Redesigning a nanobody's grip on a helix-turn-helix domain

The target is a helix-turn-helix domain-containing protein from Micrococcaceae, possibly just one domain of a longer sequence. Domains of this family commonly bind DNA.

Target sequence: MNAQPDLTPRTVSVPEAGRILGISQTKSYELAQRGEFPVRVLQIGRMKRVSISQLEAYLNGEEALHEGSAQATA

The binder is a nanobody, a single antibody domain that reaches its target mainly through three loops, CDR1, CDR2 and CDR3. Residues are numbered sequentially along each chain.

Starting design: QVQLQESGGGLVQAGGSLRLSCAASGSDISDYTMGWYRQAPGKQRELVAAIFTEGITLYANSVKGRFTISRDNAANTVYLQMNSLKPEDTAVYYCNVNQDDPLRGLLQYWGQGTQVTVSS

This is the structural model for those sequences.
Amino acid sequence: MNAQPDLTPRTVSVPEAGRILGISQTKSYELAQRGEFPVRVLQIGRMKRVSISQLEAYLNGEEALHEGSAQATA
Amino acid sequence: QVQLQESGGGLVQAGGSLRLSCAASGSDISDYTMGWYRQAPGKQRELVAAIFTEGITLYANSVKGRFTISRDNAANTVYLQMNSLKPEDTAVYYCNVNQDDPLRGLLQYWGQGTQVTVSS
């Protein structure tokens, strides 16, 4: 069967990545615009996307939310 | 607004399987990112699996290939199928919903948790 493992660029929007990191949509876009989002943001034309594999790596290496947000203690 | 009730935890032998359920009420979960977290005694709570609004899933490395998150939008319920369980999977498992509110920002809802104990 030629069901690709999901190596197609599995990306989510910045606010989707933000939600799992405990960051609101507005704050997520603000951080992404300033280059301060916790995970690398890909700019594709007007679209900002976050790689699932990079988000996974971040979460697996950082057991708690990033310390740069005082409210991110979930 | 959103209330979450986990179920399906218990005691199981290593190598066994359990299926956790998280029934939601108060809001339709189809529009939200949901996740399962776990916390073992003396350790920080960690993400186990997440399911995004469009069905893309994400897993912790320690459970990848063994656990599967899924969602039944008609039942307003998210599941965690846990196979090939190991003693280190012993923890309280929490279901989580993240809801963006345009007026209040990110609202995070948590269940009370369900205990999973894996004996060797």
């Amino acid at each position: 069967m030629n069901a690709q493992p999901d190596l197609t660029p599995r990306t989510v929007s910045v606010p989707e990545a933000g939600r799992i990191l405990g960051i609101s949509q507005t704050k997520s876009y603000e951080l992404a615009q300033r280059g301060e989002f916790p995970v690398r943001v890909l700019q594709i034309g007007r679209m900002k996307r976050v790689s699932i594999s990079q988000l996974e790596a971040y979460l697996n290496g950082e057991e708690a939310l990033h310390e740069g947000s005082a409210q991110a203690t979930a | 607004q959103v209330q979450l009730q986990e179920s399906g935890g218990g005691l199981v032998q290593a190598g066994g399987s359990l299926r956790l359920s998280c029934a939601a009420s108060g809001s339709d979960i189809s529009d939200y990112t949901m996740g399962w977290y776990r916390q073992a005694p003396g350790k920080q709570r960690e993400l186990v699996a997440a399911i995004f609004t469009e069905g893309i899933t994400l897993y912790a490395n320690s459970v990848k290939g063994r656990f599967t998150i899924s969602r039944d939008n008609a039942a307003n319920t998210v599941y965690l199928q846990m196979n090939s369980l190991k003693p280190e999977d012993t923890a309280v498992y929490y279901c989580n919903v993240n809801q963006d509110d345009p007026l209040r920002g990110l609202l995070q809802y948590w269940g009370q948790g369900t205990q999973v104990t894996v004996s060797s």

Every structure and binding outcome described here came from a prediction model, not from a laboratory measurement.

In the starting model, the binder's CDR2 lay along the target's helices. Its F52 pressed on V12, E16, I20 and I52, and its L58 sat among L55, E56 and L59. Beside them, T53 hydrogen-bonded to E16 and K64 formed a salt bridge with E56. CDR1 added T33, also hydrogen-bonded to E16. From CDR3, D100 paired with R19 on the target, while L106 rested on R19 and the G22 to S24 loop. Each variant below changed the best design so far, called the running best.

1. The first variant combined T to I at position 33 in CDR1 with L to D at position 58 in CDR2. Engineered into the running best, the pair was predicted to loosen binding to the target by a large margin, so the starting design stayed. T33 had hydrogen-bonded to the target's E16, and L58 had touched L55, E56 and L59. The model gave no reliable placement for the variant, so its new contacts can't be read. A likely problem is the acidic D58, which would swap a greasy contact for a charge near the target's own acidic E56.

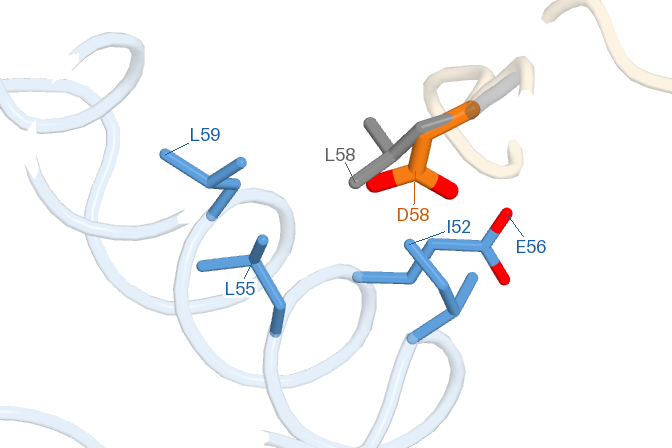
L to D at position 58, laid onto the earlier design's pose, near target residues I52, L55, E56 and L59; the old side chain is gray, the new one orange and the target's residues blue. Throughout, dashed lines are the polar contacts of just the one model drawn; the discussion ignores those that don't recur across predictions.

2. Next came F to R at position 52 and L to R at position 58, both in CDR2, with D to E at position 100 in CDR3. Checked in silico, the trio looked like a severe binder downgrade, and the running best was kept. F52 and L58 had supplied much of the greasy contact with the target's helices, while D100 had paired with R19 and bonded to the backbone of Q25. The binding pose was again unreliable. Two positive charges where the target offers V12, I20, L55 and L59 probably hurt, though the three changes can't be separated.

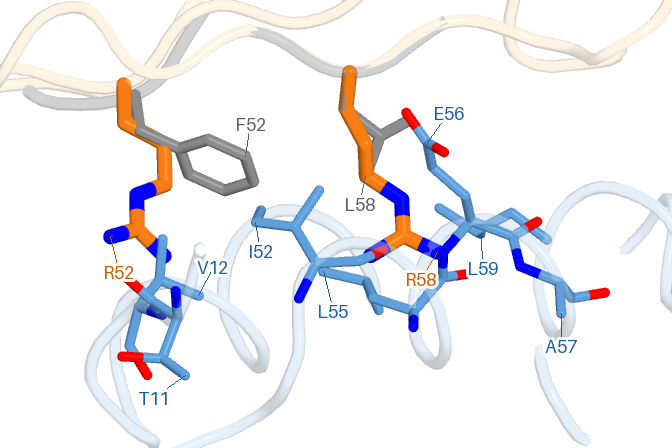
F to R at position 52 and L to R at position 58, laid onto the earlier design's pose, near target residues including V12, I52, L55, E56 and L59.

3. This variant made one change, E to D at position 54 in CDR2. On the binder, it left predicted binding about flat against the running best, and it was not carried forward. E54 had only grazed the target's E16, and the shorter D54 made no lasting contact. Nearby, T33 lost its hydrogen bond to E16, T53 its packing there and L47 its touch on I20. Those losses would suggest a weaker design, so the contacts don't explain the level result.

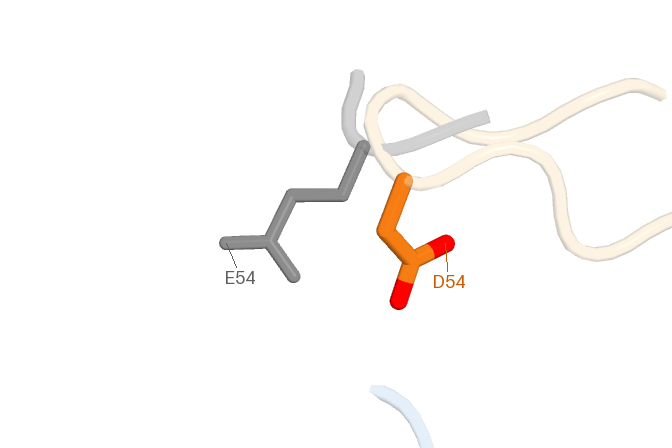
E to D at position 54, with no target residue close enough to be drawn.

4. Three CDR3 changes followed: N to I at position 98, D to G at position 100 and L to V at position 106. Together they were a predicted loss for binding, and the running best stood. I98 settled against the target's R19 and I20, which N98 had scarcely reached, and V106 kept most of L106's contacts, missing only S24. G100, however, merely brushed R19. With no side chain to carry a charge, it could not replace D100's salt bridge, which may explain the loss, although the trial doesn't isolate it.

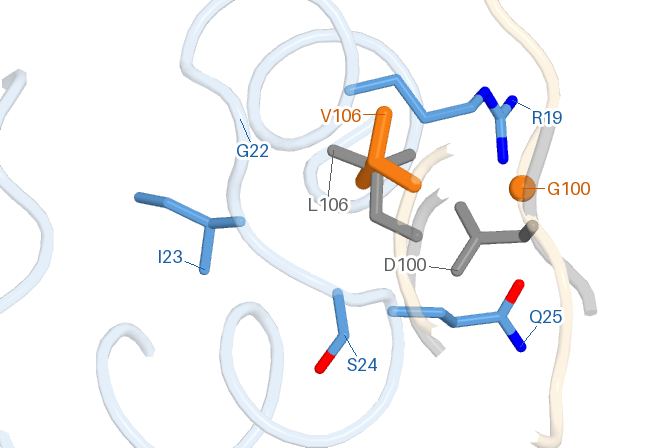
D to G at position 100 and L to V at position 106, near target residues R19, G22, I23, S24 and Q25.

5. Here E became K at position 54 in CDR2, while N became D at position 98 and L became N at position 106 in CDR3. Engineered into the running best, the set was expected to loosen binding to the target greatly, so it was dropped. E54 and N98 had made only light contact, with E16 and with R19 and I20 respectively. L106 had been the larger contributor, resting on R19, G22, I23 and S24. The variant had no dependable pose. Polar N106 in place of a greasy leucine is one plausible cost, but the blame can't be assigned.

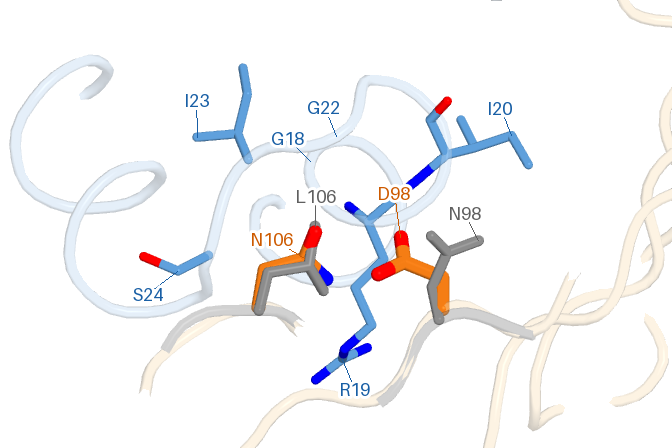
N to D at position 98 and L to N at position 106, laid onto the earlier design's pose, near target residues R19, I20, G22, I23 and S24.

6. Two neighboring parts of CDR3 changed next: N to F at position 98 and L to F at position 107. Checked in silico, the pair looked like a binder upgrade and became the running best. F98 lay against the target's R19 and I20, where N98 had barely made contact. Position 107 had no steady target contact before or after. I56 also gained contact with V12, while L47 lost L59. The broad, greasy F98 offers the most visible reason for the gain, but F107 was never tested apart from it.

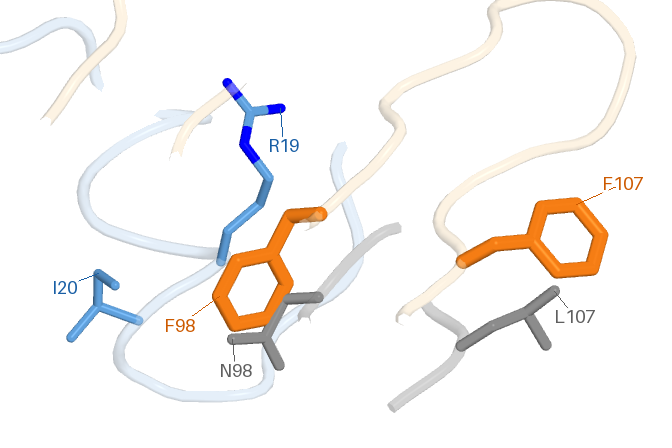
N to F at position 98 and L to F at position 107, near target residues R19 and I20.

7. This variant joined T to S at position 33 in CDR1 with A to M at position 50 and L to F at position 58 in CDR2. On the binder, the three put predicted binding far down against the running best, which was retained. T33 had bonded to the target's E16, A50 had touched I20, and L58 had filled the space by L55, E56 and L59. No trustworthy pose emerged. M50 and F58 are both greasy but larger than what they replaced, so crowding is a reasonable suspicion, not a demonstrated cause.

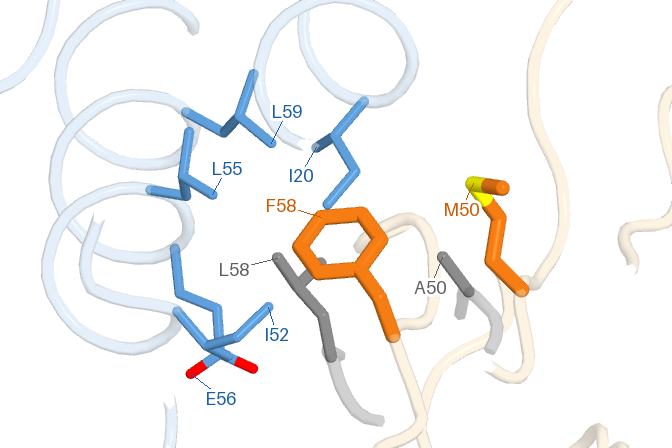
A to M at position 50 and L to F at position 58, near target residues I20, I52, L55, E56 and L59.

8. A single change, T to V at position 57 in CDR2, was tried next. It was a predicted loss for binding and was not kept. The binder's backbone at this position hydrogen-bonded to the target's R10 both before and after. Valine is similar in size to threonine but lacks its hydroxyl group. Since the listed contact survived, the contacts don't account for the decline.

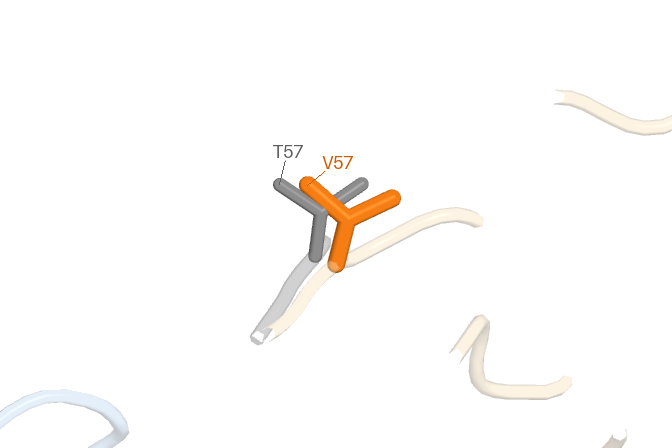
T to V at position 57, with no target residue close enough to be drawn.

9. Position 54 in CDR2 returned, now as E to Q. Engineered into the running best, the change was predicted to loosen binding to the target, and it was set aside. In this background E54 formed a salt bridge with the target's R49. Q54 instead hydrogen-bonded to E16, and neighboring T53 lost its packing on E16. Glutamine is neutral and cannot form that salt bridge, which may be part of the cost.

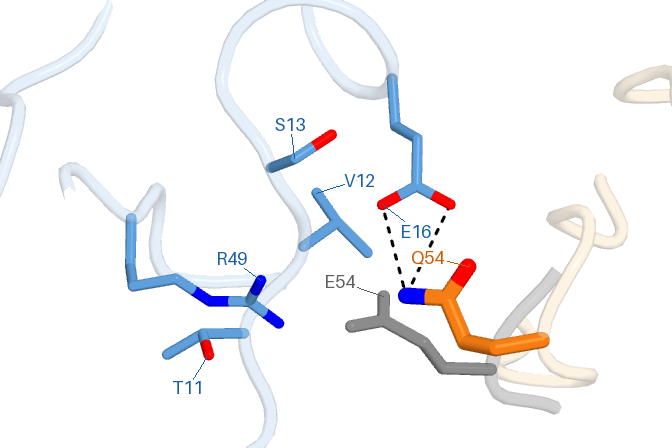
E to Q at position 54, near target residues T11, V12, S13, E16 and R49.

10. Three changes arrived together: I to Q at position 56 in CDR2, and Q to G at position 99 and Q to D at position 108 in CDR3. Checked in silico, they looked like a binder upgrade and became the running best. Q56's side chain bonded to the backbone of the target's T11 while still touching V12 and I52, though I56's contact with R10 was gone. G99's backbone now bonded to R19, and D108 formed a salt bridge with R19 as D100 gave its own up. T57 also lost its bond to R10. Acidic D108 suits basic R19, but the gain belongs to the trio.

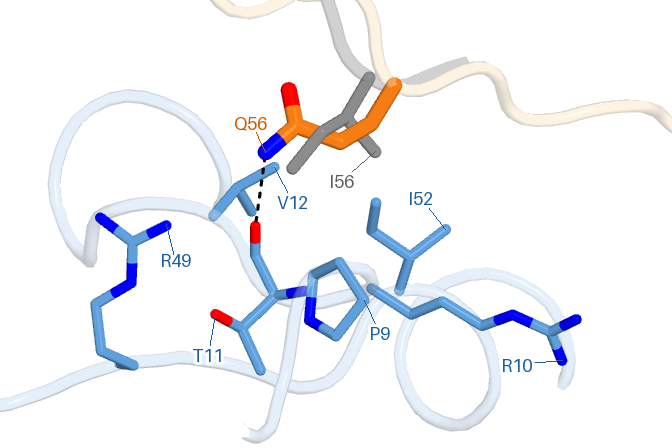
I to Q at position 56, near target residues P9, R10, T11, V12, R49 and I52.

11. This variant paired T to S at position 57 in CDR2 with L to F at position 106 in CDR3. On the binder, predicted binding went down against the running best, which stayed in place. T57 had grazed the target's I52 and E56, and S57 had no steady contact. F106 left R19, G22, I23 and S24 for Q25, and the whole pose shifted. F98 gained P15 and E16, but T53 lost both hydrogen bonds to E16. The bulkier ring at 106 may have prompted the shift, though the paired change leaves that open.

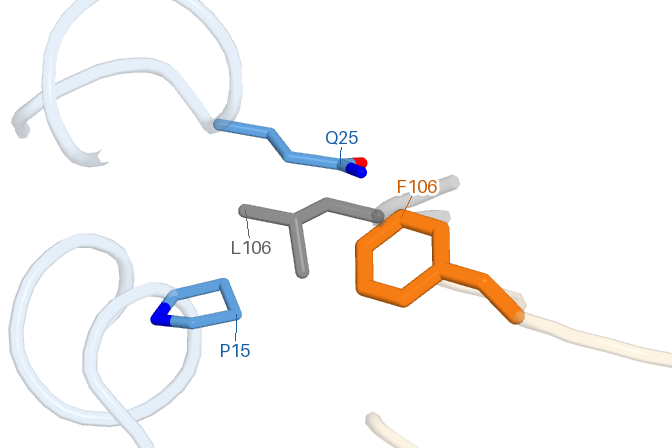
L to F at position 106, with the old binder laid onto the new pose, near target residues P15 and Q25.

12. Next were L to H at position 58 in CDR2, with L to I at position 106 and D to L at position 108 in CDR3. The combination was a large predicted loss for binding, and the running best continued. L58 had nestled by the target's L55, E56 and L59, L106 had covered the R19 to S24 side, and D108 had held a salt bridge with R19. The new pose was too uncertain to interpret. Uncharged L108 cannot form that salt bridge, and H58 is more polar than leucine; either could have contributed.

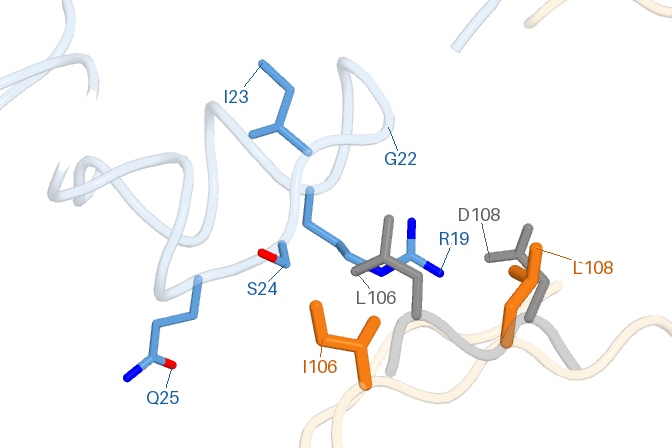
L to I at position 106 and D to L at position 108, laid onto the earlier design's pose, near target residues R19, G22, I23, S24 and Q25.

13. L to H at position 58 in CDR2 appeared again, this time with L to Q at position 106 in CDR3. Engineered into the running best, the pair was predicted to loosen binding to the target severely, so neither change was adopted. Both leucines had made greasy contact with the target, L58 on the helix by L55 and L59, and L106 near I23. The model could not place the variant reliably. Making both spots more polar probably weakened that contact, but the trial doesn't say which mattered more.

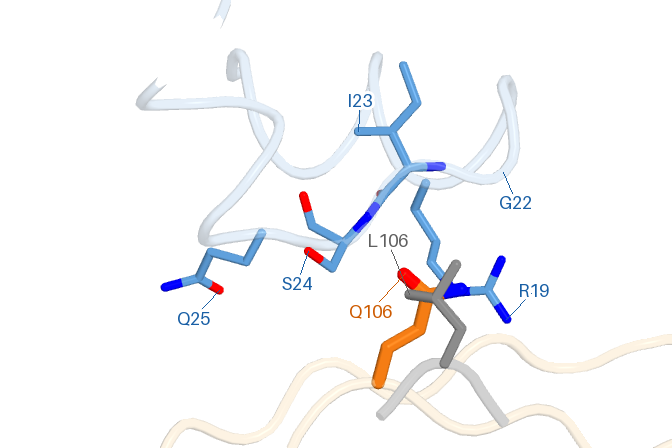
L to Q at position 106, laid onto the earlier design's pose, near target residues R19, G22, I23, S24 and Q25.

14. This variant put F in place of E at position 54 in CDR2 and I in place of L at position 106 in CDR3. Checked in silico, it looked like a wash, and the running best remained. F54 made no steady contact, so E54's salt bridge with the target's R49 was gone. I106 moved to P15, Q25 and Y29 as the pose shifted. T53 lost its bonds to E16, while Y37 gained R19, L47 gained I20 and F98 gained P15. New greasy contacts may have offset the lost polar ones.

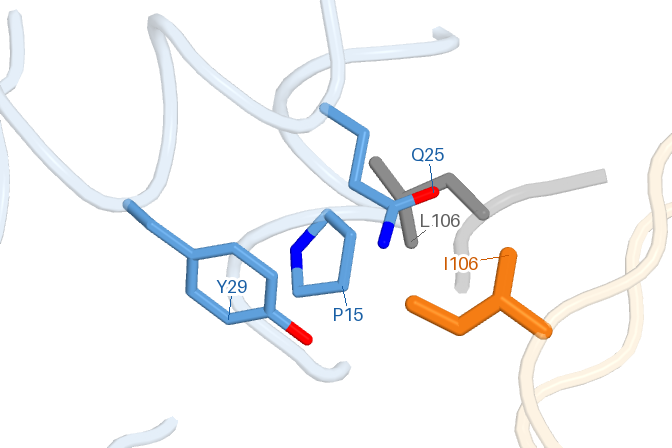
L to I at position 106, with the old binder laid onto the new pose, near target residues P15, Q25 and Y29.

15. Y became F at position 59, at the end of CDR2. On the binder, this change brought predicted binding down against the running best, and it was rejected. Y59's backbone had hydrogen-bonded to the target's E56; F59's backbone kept that bond and added one to N60. The change removes only a hydroxyl group, and the contacts, if anything, point the other way. They leave the loss unexplained.

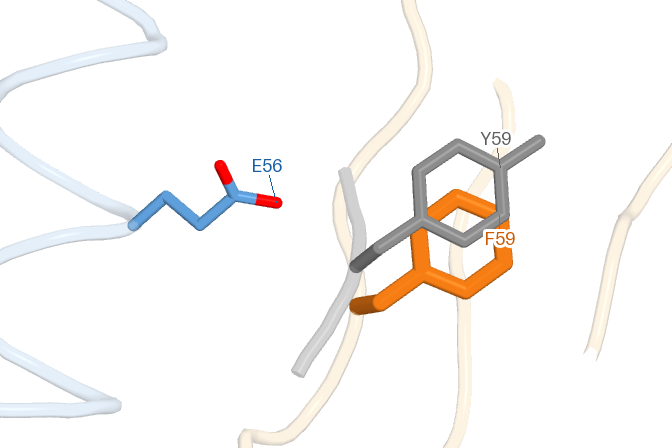
Y to F at position 59, near target residue E56.

16. T to I at position 33 in CDR1 came back, now by itself. It was a predicted gain for binding and became the running best. T33's hydrogen bond to the target's E16 gave way to packing of I33 against E16 and R19, and K64 gained packing on E56. A larger, greasier side chain seems to cover this spot better. The result also casts more suspicion on D58 in the first variant, although the backgrounds differed.

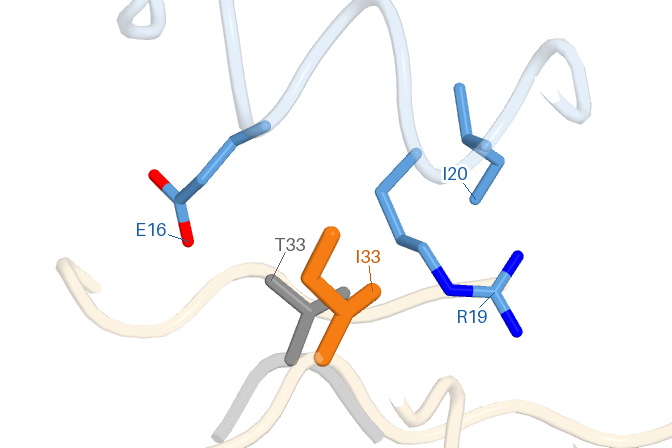
T to I at position 33, near target residues E16, R19 and I20.

17. A lone change of F to Y was made at position 52 in CDR2. Engineered into the running best, it was predicted to loosen binding to the target, and F52 was kept. F52 had touched V12, E16, I20, I52 and L55. Y52 lost I20 and L55, though its side chain bonded to the backbone of E16. T53 lost its bonds to E16 and E54 its salt bridge with R49, while Q56 gained P9. Tyrosine's added hydroxyl probably fits this greasy patch less well.

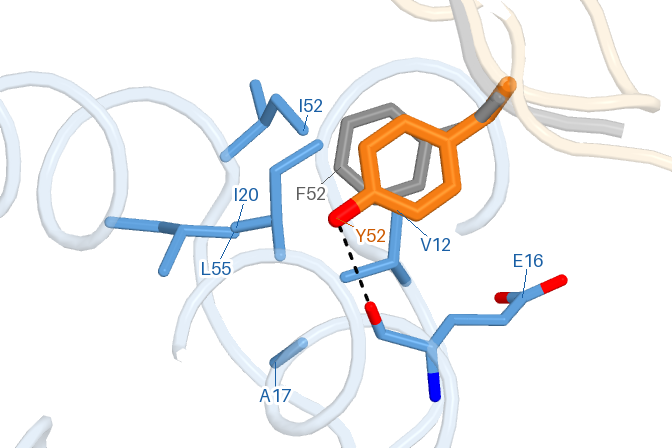
F to Y at position 52, near target residues V12, E16, A17, I20, I52 and L55.

18. Three changes were combined: F to I at position 52 and T to F at position 53 in CDR2, and F to Y at position 98 in CDR3. Checked in silico, they looked like a binder downgrade, leaving the running best unchanged. I52 reached only the target's V12 and I52, and F53 grazed T11, V12 and E16 without T53's hydrogen bonds. Y98 touched E16 and R19 but not I20. The pose shifted, costing E54 its salt bridge with R49, while N96 gained a bond to R19. The smaller I52 and nonpolar F53 may both have cost contact.

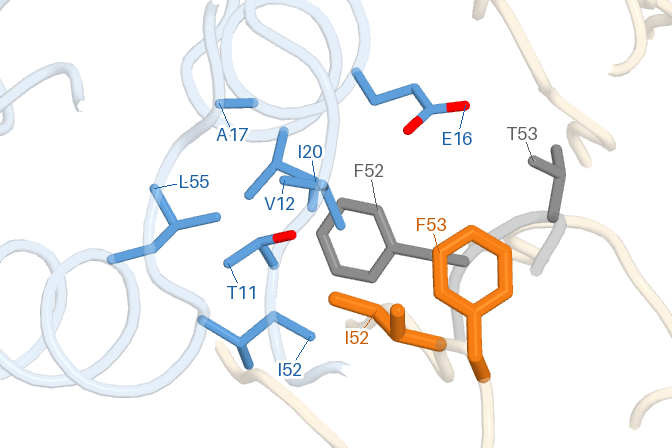
F to I at position 52 and T to F at position 53, near target residues T11, V12, E16, I20, I52 and L55.

19. Finally, F became M at position 98 in CDR3. On the binder, predicted binding was flat against the running best, so F98 stayed. M98 rested on the target's R19 and I20, just as F98 had, and L47 gained contact with I20. Both side chains are large and greasy, which probably explains why one could stand in for the other.

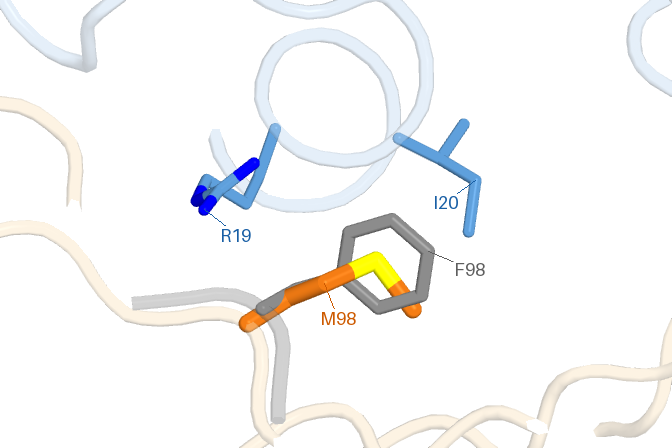
F to M at position 98, near target residues R19 and I20.

The overall best was therefore the design from variant 16, carrying T33I, I56Q, N98F, Q99G, L107F and Q108D. It was predicted to bind far better than the starting design, and its modeled interface was confident.

Final design: QVQLQESGGGLVQAGGSLRLSCAASGSDISDYIMGWYRQAPGKQRELVAAIFTEGQTLYANSVKGRFTISRDNAANTVYLQMNSLKPEDTAVYYCNVFGDDPLRGLFDYWGQGTQVTVSS

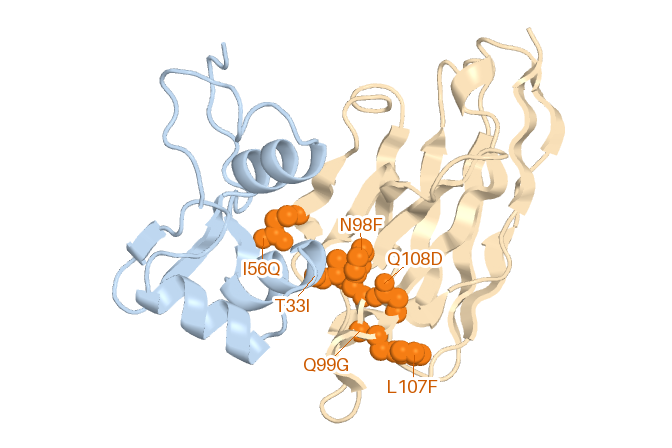
The whole final complex, with the target pale blue, the binder pale orange and the side chains that differ from the start shown as orange spheres.

What this target wants from a binder, as far as the predictions show, is a greasy core with well-placed polar partners around it. At position 52 they favor phenylalanine against V12, I20, I52 and L55; tyrosine alone cost binding. Leucine at 58 is best left in place: aspartate, arginine, phenylalanine and histidine all appeared in badly weakened variants, though always with other changes. Position 98 favors a large greasy side chain over R19 and I20, with phenylalanine and methionine about equal. Isoleucine at 33 was a gain on its own.

Around that core, the predictions favor acidic side chains facing the basic R19, as with D108, and a polar Q56 reaching the backbone of T11, though both arrived in a group. T53 is worth keeping for its bonds to E16, and K64 for its salt bridge with E56. Position 54 is less clear: aspartate was neutral, glutamine cost binding, and phenylalanine was neutral only alongside another change. Leucine at 106 was never improved upon, but never tested alone either.

The predictions advise against putting charge or extra polarity into the greasy patch, and against altering T57 or Y59 casually. Valine at 57 and phenylalanine at 59 each lowered predicted binding for reasons the contacts don't reveal.